Interviewer: The target is the GGDEF domain of the uncharacterized signaling protein CC_0091 from Caulobacter vibrioides: ESLAVICIDLDHFKEANDQHGHLAGDALLVETARRLQSAVQAPSFAARLGGDEFIVVQIAGGDQPAVAAELAGRLIEMLAAPVPFDGQELAMGSSLGVSLYPDDGRTAEALMANADMALYRAKESGRGVYRFFKR

The starting antibody Fv is: VH: QVQLVQSGAEVKKPGASVKVSCKASGYLFLRYFTHWVRQAPGQGLEWMGRINPVDGTTKYAPRLQDRVTMTRDTSTSTVYMELSSLRSEDTAVYYCARTKISDMHDIDVWGQGTTVTVSS VL: DVVMTQSPLSLPVTLGQPASISCKSSQSLLDKNGDTYLNWFQQRPGQSPRRLIYKASYRESGVPDRFSGSGSGTDFTLKISRVEAEDVGVYYCMQSLELPFTFGQGTRLEIK

Predicted complex (target, then binder):
């Protein structure tokens, strides 16, 4: 079966948390989790690894990388919508790094680390985009 | 709890080598670069290099690249920094520190420091 | 390498008075996304560095609001609106735009 790991970083989350307080940051995290869950169906899943770190594991019957690219694009659009908090809307956006089993690693930790390298490249290229590992 | 715990103080003679360890706990070791930064007595901070824990590749400060070697042991979540051909000017406190691989601009955790004294 | 130059290197201050530290980089620290990778660290005697300010003007959580950072491009300032006894230590600017990370020489803040 085809498997992709997508590591997700909320653009400017640390700044929002530091400037608007933990309750605002918590609201961003809760809404992110909700949106990620709505974007995937079993056997694919979303998980929060701690703090502001999210992943999506896509288990798909279609051809990679096309299936992962389609999901990554949808996630970027979905996470770009503002998050309501305390009568106002908090700006949000995301950058994504994608790794593909088995070519980009054969363990969860290696796949996540290589998705992290791709995520770094996404952030370097302007944020609000996704990148596959080794691009 | 996120921690970087370094090995204890060392006293060395000129010409020797020193190897300092930095043990990570409380986080996913393979998701963070480990950096080394040193501070000579009464002096500022100097970045020495970093290691990618996934593949072991390194980047070193050009001034030190001929004498510094960084390695890691993924099974113990430990990074090592070895500095060879020691001189008296290498006397310093040596710190390890980390950055996310996905955000290498952000040093968020430092080790407690390891004093290395080089004297005749 | 990006050269970071701080002034003054020694800063004696009377308690309750403002303090200002300048940092100048040899090249712009602005990336193409509009972020400026200039950091300010405080190092108290015998301790590891502690970050106060990141991206030139954002205060770390838990840092008192009497600390503020400003500047862009190549010229940066750390201000302490009212110096307290606990502020004694050495302050460093550091660029984290690119490797090698480089630090200013440090500014030693002392109470008169």
């Amino acid at each position: 079966e085809s498997l992709a790991v997508i590591c997700i970083d909320l653009d400017h989350f640390k700044e929002a948390n530091d400037q608007h307080g933990h309750l605002a940051g918590d609201a961003l995290l809760v809404e992110t989790a909700r949106r990620l869950q709505s974007a995937v169906q079993a056997p694919s899943f979303a998980a929060r690894l701690g703090g502001d770190e999210f992943i999506v594991v896509q288990i798909a019957g279609g051809d990679q990388p096309a299936v992962a690219a389609e999901l990554a694009g949808r996630l970027i659009e979905m996470l770009a919508a503002p998050v309501p908090f305390d009568g106002q809307e908090l700006a949000m956006g995301s950058s994504l790094g994608v790794s593909l089993y088995p070519d980009d690693g054969r363990t969860a930790e290696a796949l996540m680390a290589n998705a992290d390298m791709a995520l770094y490249r996404a952030k370097e290229s302007g944020r609000g985009v996704y990148r596959f590992f080794k691009r | 709890q996120v921690q970087l715990v370094q090995s204890g103080a060392e006293v060395k003679k000129p010409g020797a080598s020193v190897k300092v360890s930095c043990k990570a706990s409380g986080y996913l070791f393979l998701r963070y670069f480990t950096h080394w930064v040193r501070q000579a007595p009464g002096q500022g901070l100097e970045w020495m290099g970093r290691i990618n824990p996934v593949d072991g590749t390194t980047k070193y400060a050009p001034r030190l690249q001929d004498r510094v070697t960084m390695t890691r042991d993924t099974s113990t979540s430990t990074v090592y920094m070895e500095l060879s051909s020691l001189r008296s000017e290498d006397t310093a406190v040596y710190y390890c520190a980390r950055t996310k691989i996905s955000d290498m601009h952000d040093i968020d955790v430092w080790g407690q420091g390891t004093t290395v004294t080089v004297s005749s | 390498d990006v050269v970071m130059t701080q002034s003054p290197l020694s800063l004696p201050v009377t308690l309750g008075q403002p303090a200002s530290i300048s940092c100048k980089s040899s090249q712009s620290l602005l990336d193409k996304n509009g972020d400026t990778y200039l950091n300010w660290f405080q190092q108290r005697p015998g301790q590891s560095p502690r970050r106060l300010i990141y991206k030139a003007s954002y205060r770390e959580s838990g840092v008192p609001d009497r600390f503020s950072g400003s500047g862009s491009g190549t010229d940066f300032t750390l201000k302490i609106s009212r110096v307290e006894a606990e502020d004694v230590g050495v302050y460093y600017c550091m660029q984290s735009l690119e490797l090698p990370f480089t630090f200013g020489q440090g500014t030693r803040l002392e109470i008169k």

Designer: Every structure and binding outcome here is predicted, not measured.

Interviewer: Numbering each chain sequentially, with H: for heavy, L: for light and no prefix for the target, what does H:Met104→Pro do?

Designer: It is predicted to be neutral. Proline rests against Tyr120 as methionine does, so the starting design remains the parent sequence.

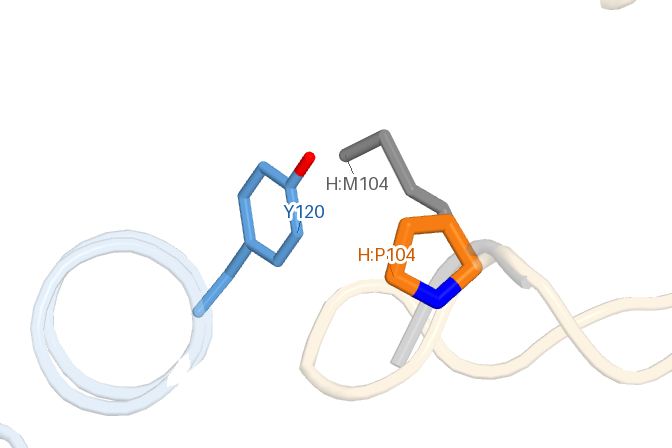
H:Met104→Pro beside Tyr120, with the old side chain gray, the new one orange and the target blue. In every panel, a dashed line is a polar contact in that particular model; the description keeps to bonds found in a majority of the models.

Interviewer: And H:Asp103→Ser?

Designer: This is predicted to be harmless, with no gain, and is not kept. Either side chain only grazes Lys123.

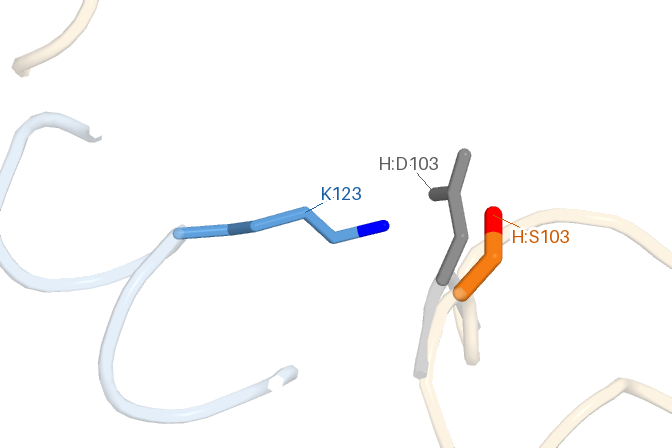
H:Asp103→Ser beside Lys123.

Interviewer: What about H:Leu28→Ser + H:Asn52→Leu + H:Val54→Thr?

Designer: This mutant is predicted to bind more tightly and becomes the parent sequence. Where leucine only brushes Glu109, H:Ser28 hydrogen-bonds to it, as do the backbones of H:Phe29 and H:Leu30. H:Leu52 makes a hydrophobic contact with Met117 that asparagine lacks, while H:Thr54 stays peripheral. No single change can take the credit.

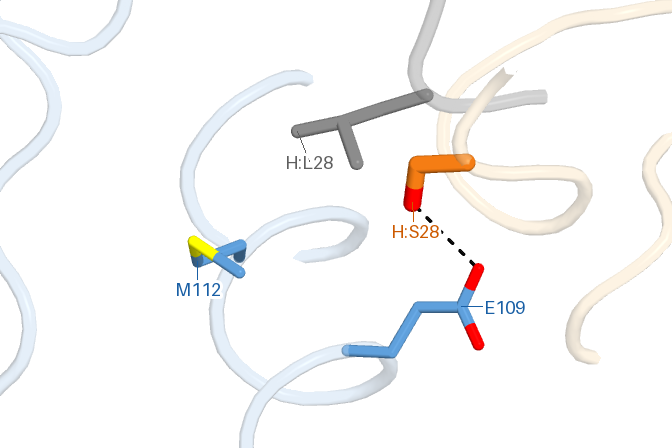
H:Leu28→Ser with Glu109 and Met112.

Interviewer: How does H:Ser102→Gln fare?

Designer: It is expected to hurt. Glutamine keeps serine's contacts with Asp116, Leu119 and Lys123 and adds a hydrogen bond to Lys123, but the CDR-H1 loop's hydrogen bonds to Glu109 disappear. The longer side chain may shift how the antibody sits.

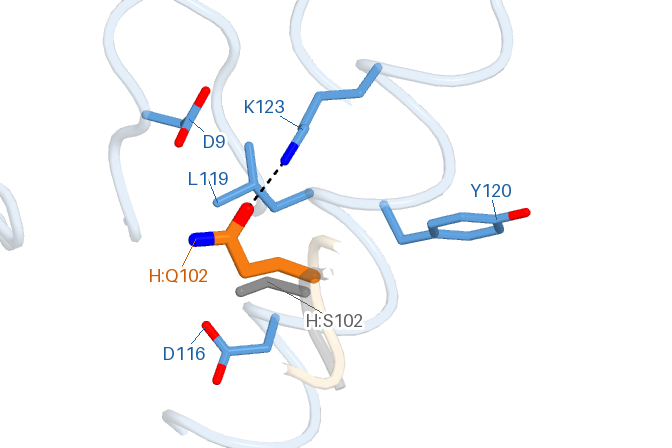
H:Ser102→Gln with Asp116, Leu119 and Lys123.

Interviewer: And H:Arg31→Trp?

Designer: That is predicted to be severely deleterious. Arginine forms salt bridges with Glu53 and Asp116 while lying against Met112 and Ala113. The mutant has no reliable placement on the target, plausibly because a bulky, uncharged ring cannot satisfy that acidic pair.

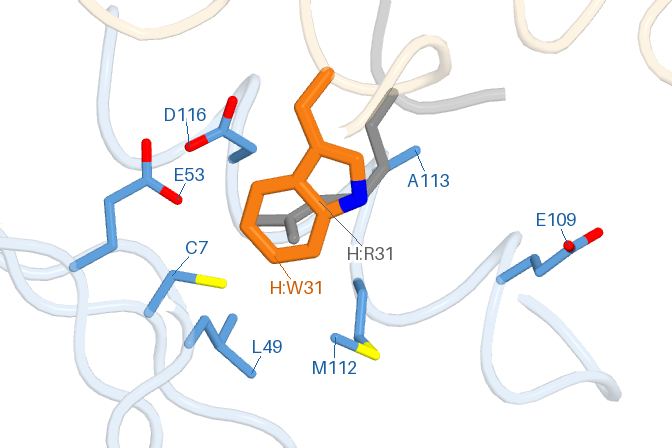
H:Arg31→Trp with Glu53, Met112, Ala113 and Asp116.

Interviewer: What of H:Leu30→Lys + H:Arg31→Tyr + L:Asn33→Thr?

Designer: It is predicted to bind far more weakly, and its contacts are too uncertain to read. In the parent sequence, H:Leu30 holds Glu109 and L:Asn33 hydrogen-bonds to the Lys123 backbone. Losing arginine's salt bridges again is a likely cause, though the other changes may contribute.

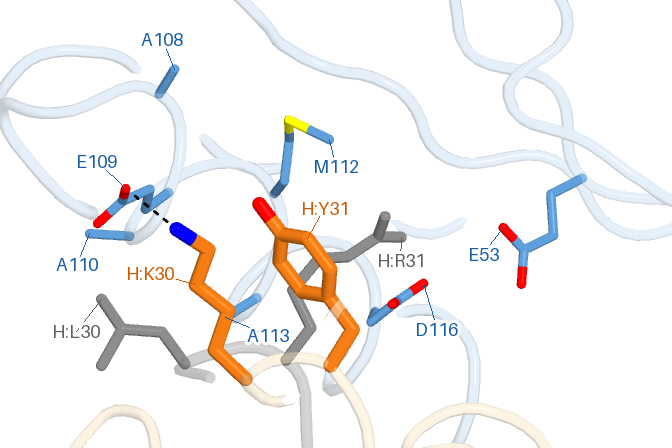
H:Leu30→Lys + H:Arg31→Tyr with Glu53, Glu109 and Asp116.

Interviewer: How about H:Leu52→Ala + H:Thr54→Val + L:Tyr37→His?

Designer: It is slightly inferior by the score. Alanine hardly reaches Met117, which leucine covers, and the hydrogen bonds to Glu109 are lost. Valine's closer fit against Ala110 and Ala113 apparently does not compensate. Neither residue at L:37 steadily meets the target.

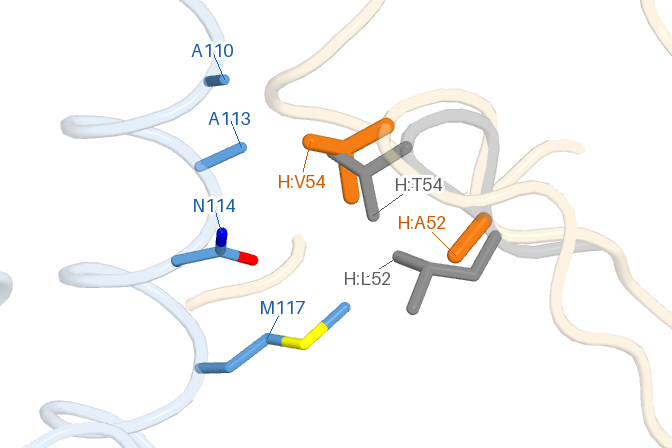
H:Leu52→Ala + H:Thr54→Val with Ala110, Ala113 and Met117.

Interviewer: And H:Asp103→Ser + L:Glu60→Ala?

Designer: The pair is predicted to be neutral and is dropped. Neither position engages the target much, before or after. The backbone hydrogen bonds to Glu109 vanish without evident cost.

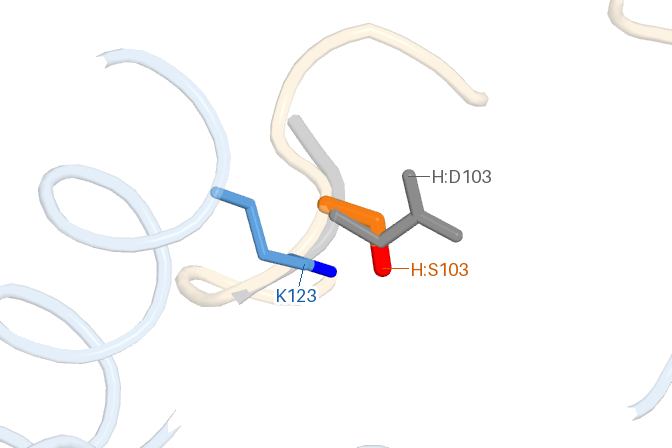
H:Asp103→Ser near Lys123.

Interviewer: What does H:Ser102→Met + H:Asp103→Glu + L:Tyr58→Lys do?

Designer: It is predicted to be harmful. Methionine extends serine's contacts to Asp9. Glutamate gains a salt bridge with Lys123 but approaches the negative Asp9. L:Lys58 leaves tyrosine's partners, Glu15 and Asp18, for Lys14, and H:Lys100 loses its salt bridge with Glu53. Crowding at H:102 would fit the glutamine result, but is not isolated here.

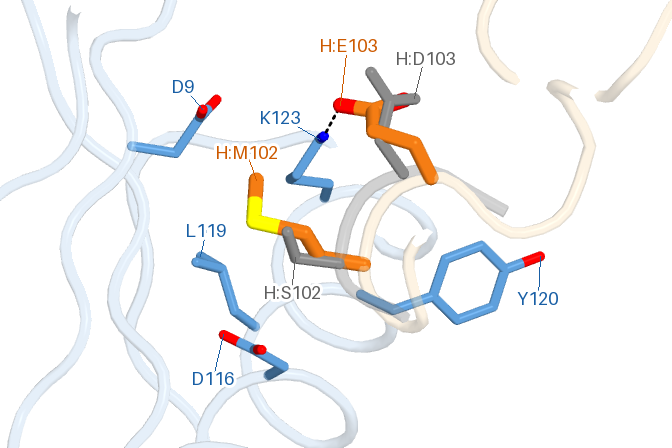
H:Ser102→Met + H:Asp103→Glu with Asp9, Asp116, Leu119 and Lys123.

Interviewer: And H:Thr99→Ser?

Designer: It is expected to help slightly and is carried forward. Neither residue steadily touches the target, but H:Asp103 now forms a salt bridge with Lys123, despite nearing Asp9, and H:His105 settles against Tyr120. Removing a methyl group may let the CDR-H3 loop adjust.

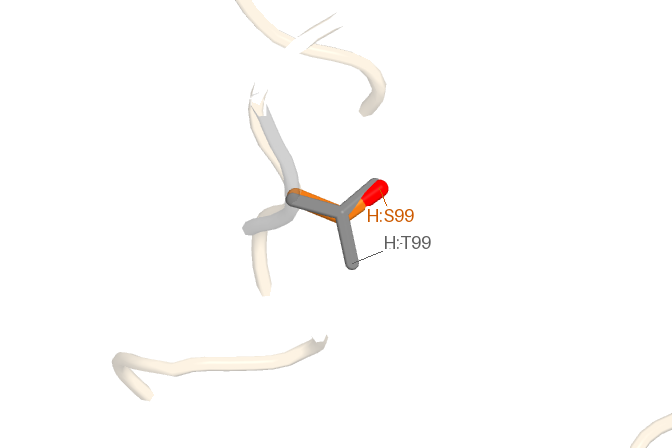
H:Thr99→Ser, with no target residue close enough to draw.

Interviewer: What about H:Ser28→Leu + L:Lys32→Ser?

Designer: They are predicted to be harmless, but the parent sequence stands. Leucine trades serine's hydrogen bond for packing against Glu109, and L:32 only skims Glu124 either way. That hydrogen bond therefore looks dispensable.

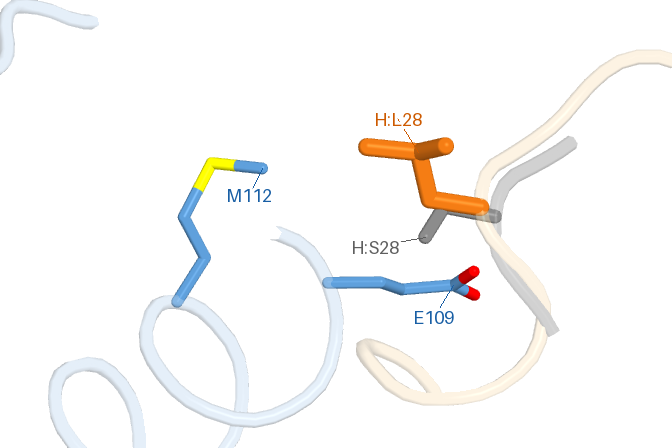
H:Ser28→Leu with Glu109 and Met112.

Interviewer: And H:Lys100→Asn + H:Ser102→Trp?

Designer: This mutant is far inferior by the score, and no trustworthy complex emerges. It removes the charge that pairs with Glu53 and puts a large ring where serine fits against Asp116 and Leu119. A clash is plausible, but either change could be responsible.

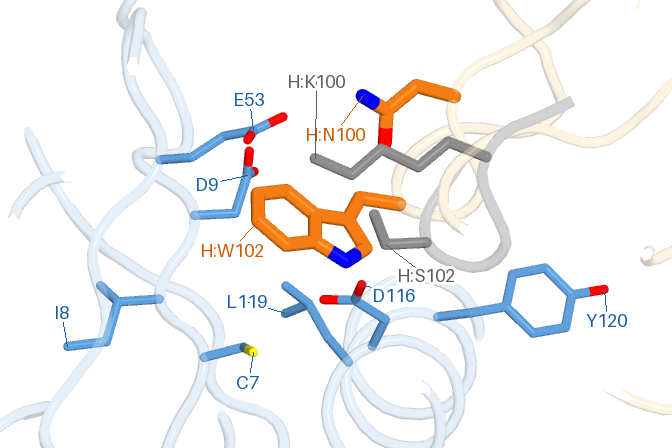
H:Lys100→Asn + H:Ser102→Trp with Glu53, Asp116 and Leu119.

Interviewer: How does H:Thr54→Leu + H:Ser102→Val compare?

Designer: It is predicted to be neutral and is not adopted. Compact valine preserves serine's contacts, including the backbone hydrogen bond to Lys123, so size may matter more than the hydroxyl. Leucine sits closer to Ala110 and Ala113 than threonine does, while H:Leu52 loses Met117 and H:Lys100 loses Glu53.

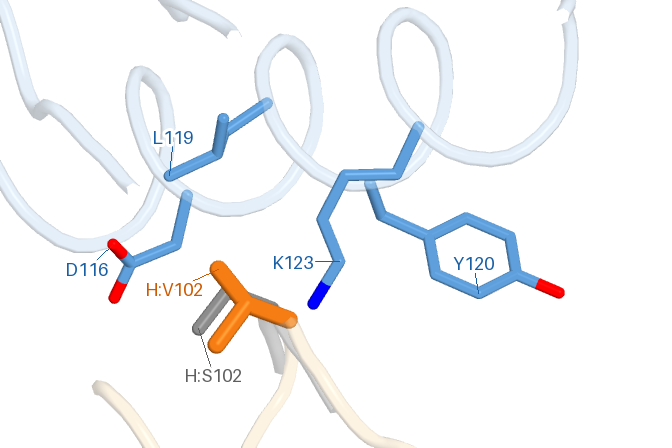
H:Ser102→Val with Asp116, Leu119 and Lys123.

Interviewer: What of H:Met104→Pro + L:Leu99→Phe?

Designer: This is predicted to be slightly beneficial and becomes the parent sequence. Proline keeps methionine's contact with Tyr120 but gives up Met117, and L:99 has no steady contact either way. L:Lys55 no longer sits near the like-charged Arg127, though H:Lys100 loses its salt bridge. Proline alone is neutral in the starting design, and the contacts do not clearly explain this gain.

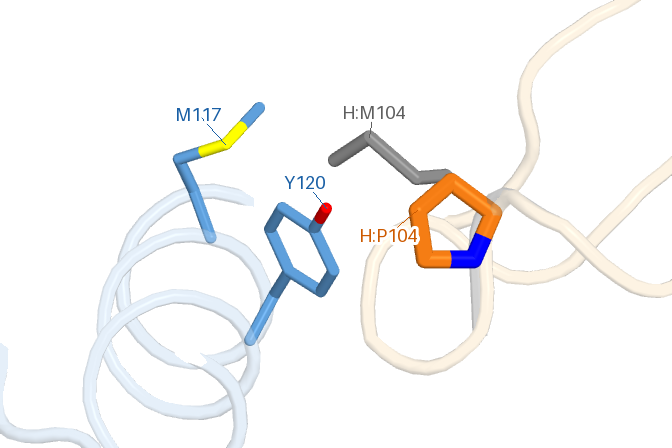
H:Met104→Pro with Met117 and Tyr120.

Interviewer: And H:Ser28→Ala + H:His105→Arg?

Designer: The mutant is level by the score and is set aside. Alanine cannot make serine's hydrogen bond to Glu109. Arginine exchanges histidine's packing and hydrogen bond with Tyr120 for a salt bridge with Glu124, perhaps an even trade.

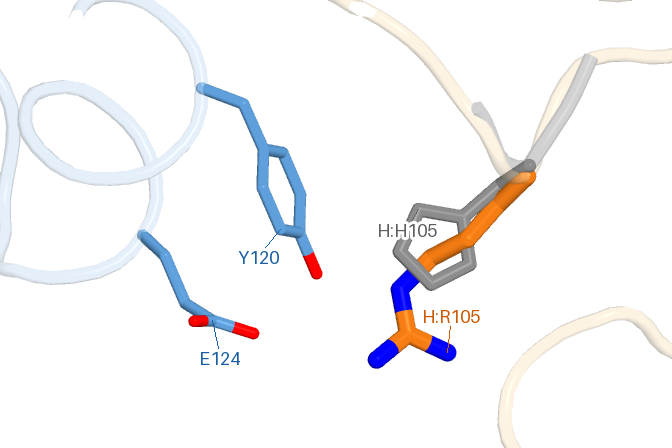
H:His105→Arg with Tyr120 and Glu124.

Interviewer: What does L:Tyr58→Trp do?

Designer: It is predicted to be neutral, so tyrosine stays. Tyrosine lies against Lys14 and Asp18, and tryptophan against Lys14 and Glu15, suggesting that either ring suits this helix.

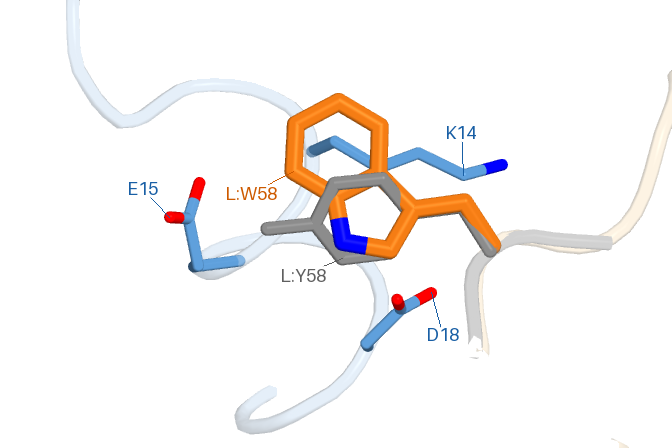
L:Tyr58→Trp with Lys14, Glu15 and Asp18.

Interviewer: Which design is best overall?

Designer: The one carrying H:Leu28→Ser + H:Asn52→Leu + H:Val54→Thr + H:Thr99→Ser + H:Met104→Pro + L:Leu99→Phe. It is far superior to the start by the score, with a confidently predicted interface: VH: QVQLVQSGAEVKKPGASVKVSCKASGYSFLRYFTHWVRQAPGQGLEWMGRILPTDGTTKYAPRLQDRVTMTRDTSTSTVYMELSSLRSEDTAVYYCARSKISDPHDIDVWGQGTTVTVSS VL: DVVMTQSPLSLPVTLGQPASISCKSSQSLLDKNGDTYLNWFQQRPGQSPRRLIYKASYRESGVPDRFSGSGSGTDFTLKISRVEAEDVGVYYCMQSLEFPFTFGQGTRLEIK

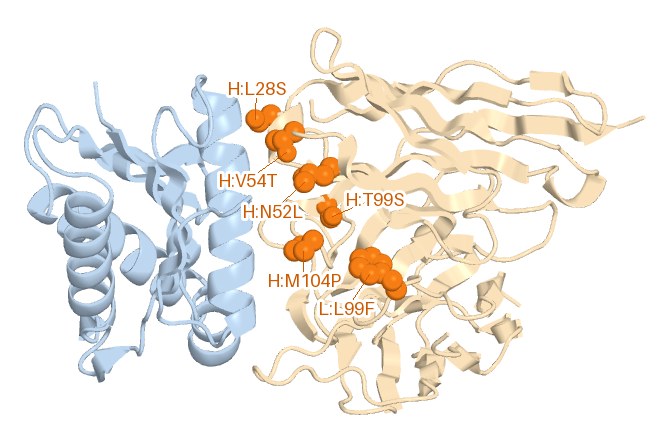
The final complex, with the target pale blue, the binder pale orange and the changed side chains as orange spheres.

Interviewer: So what does this target want from a binder?

Designer: The predictions most clearly favor arginine at H:31, pairing with Glu53 and Asp116. They also favor a compact residue at H:102, against Asp116 and Leu119. The preferred design covers Met117 with hydrophobic H:Leu52 and H:Ile101, meets Tyr120 with H:Pro104 and H:His105, and offers Glu109 hydrogen bonds from H:28 to H:30, although H:28, H:104 and H:105 tolerate alternatives.

The light chain supplies an aromatic ring at L:58 beside Lys14, hydrogen bonds from L:Asn33 and L:Tyr54, and L:Asp35 opposite Arg127, though their separate contributions are unknown. The predictions argue against aromatic replacements at H:31 and long or bulky side chains at H:102, even ones that add local contacts.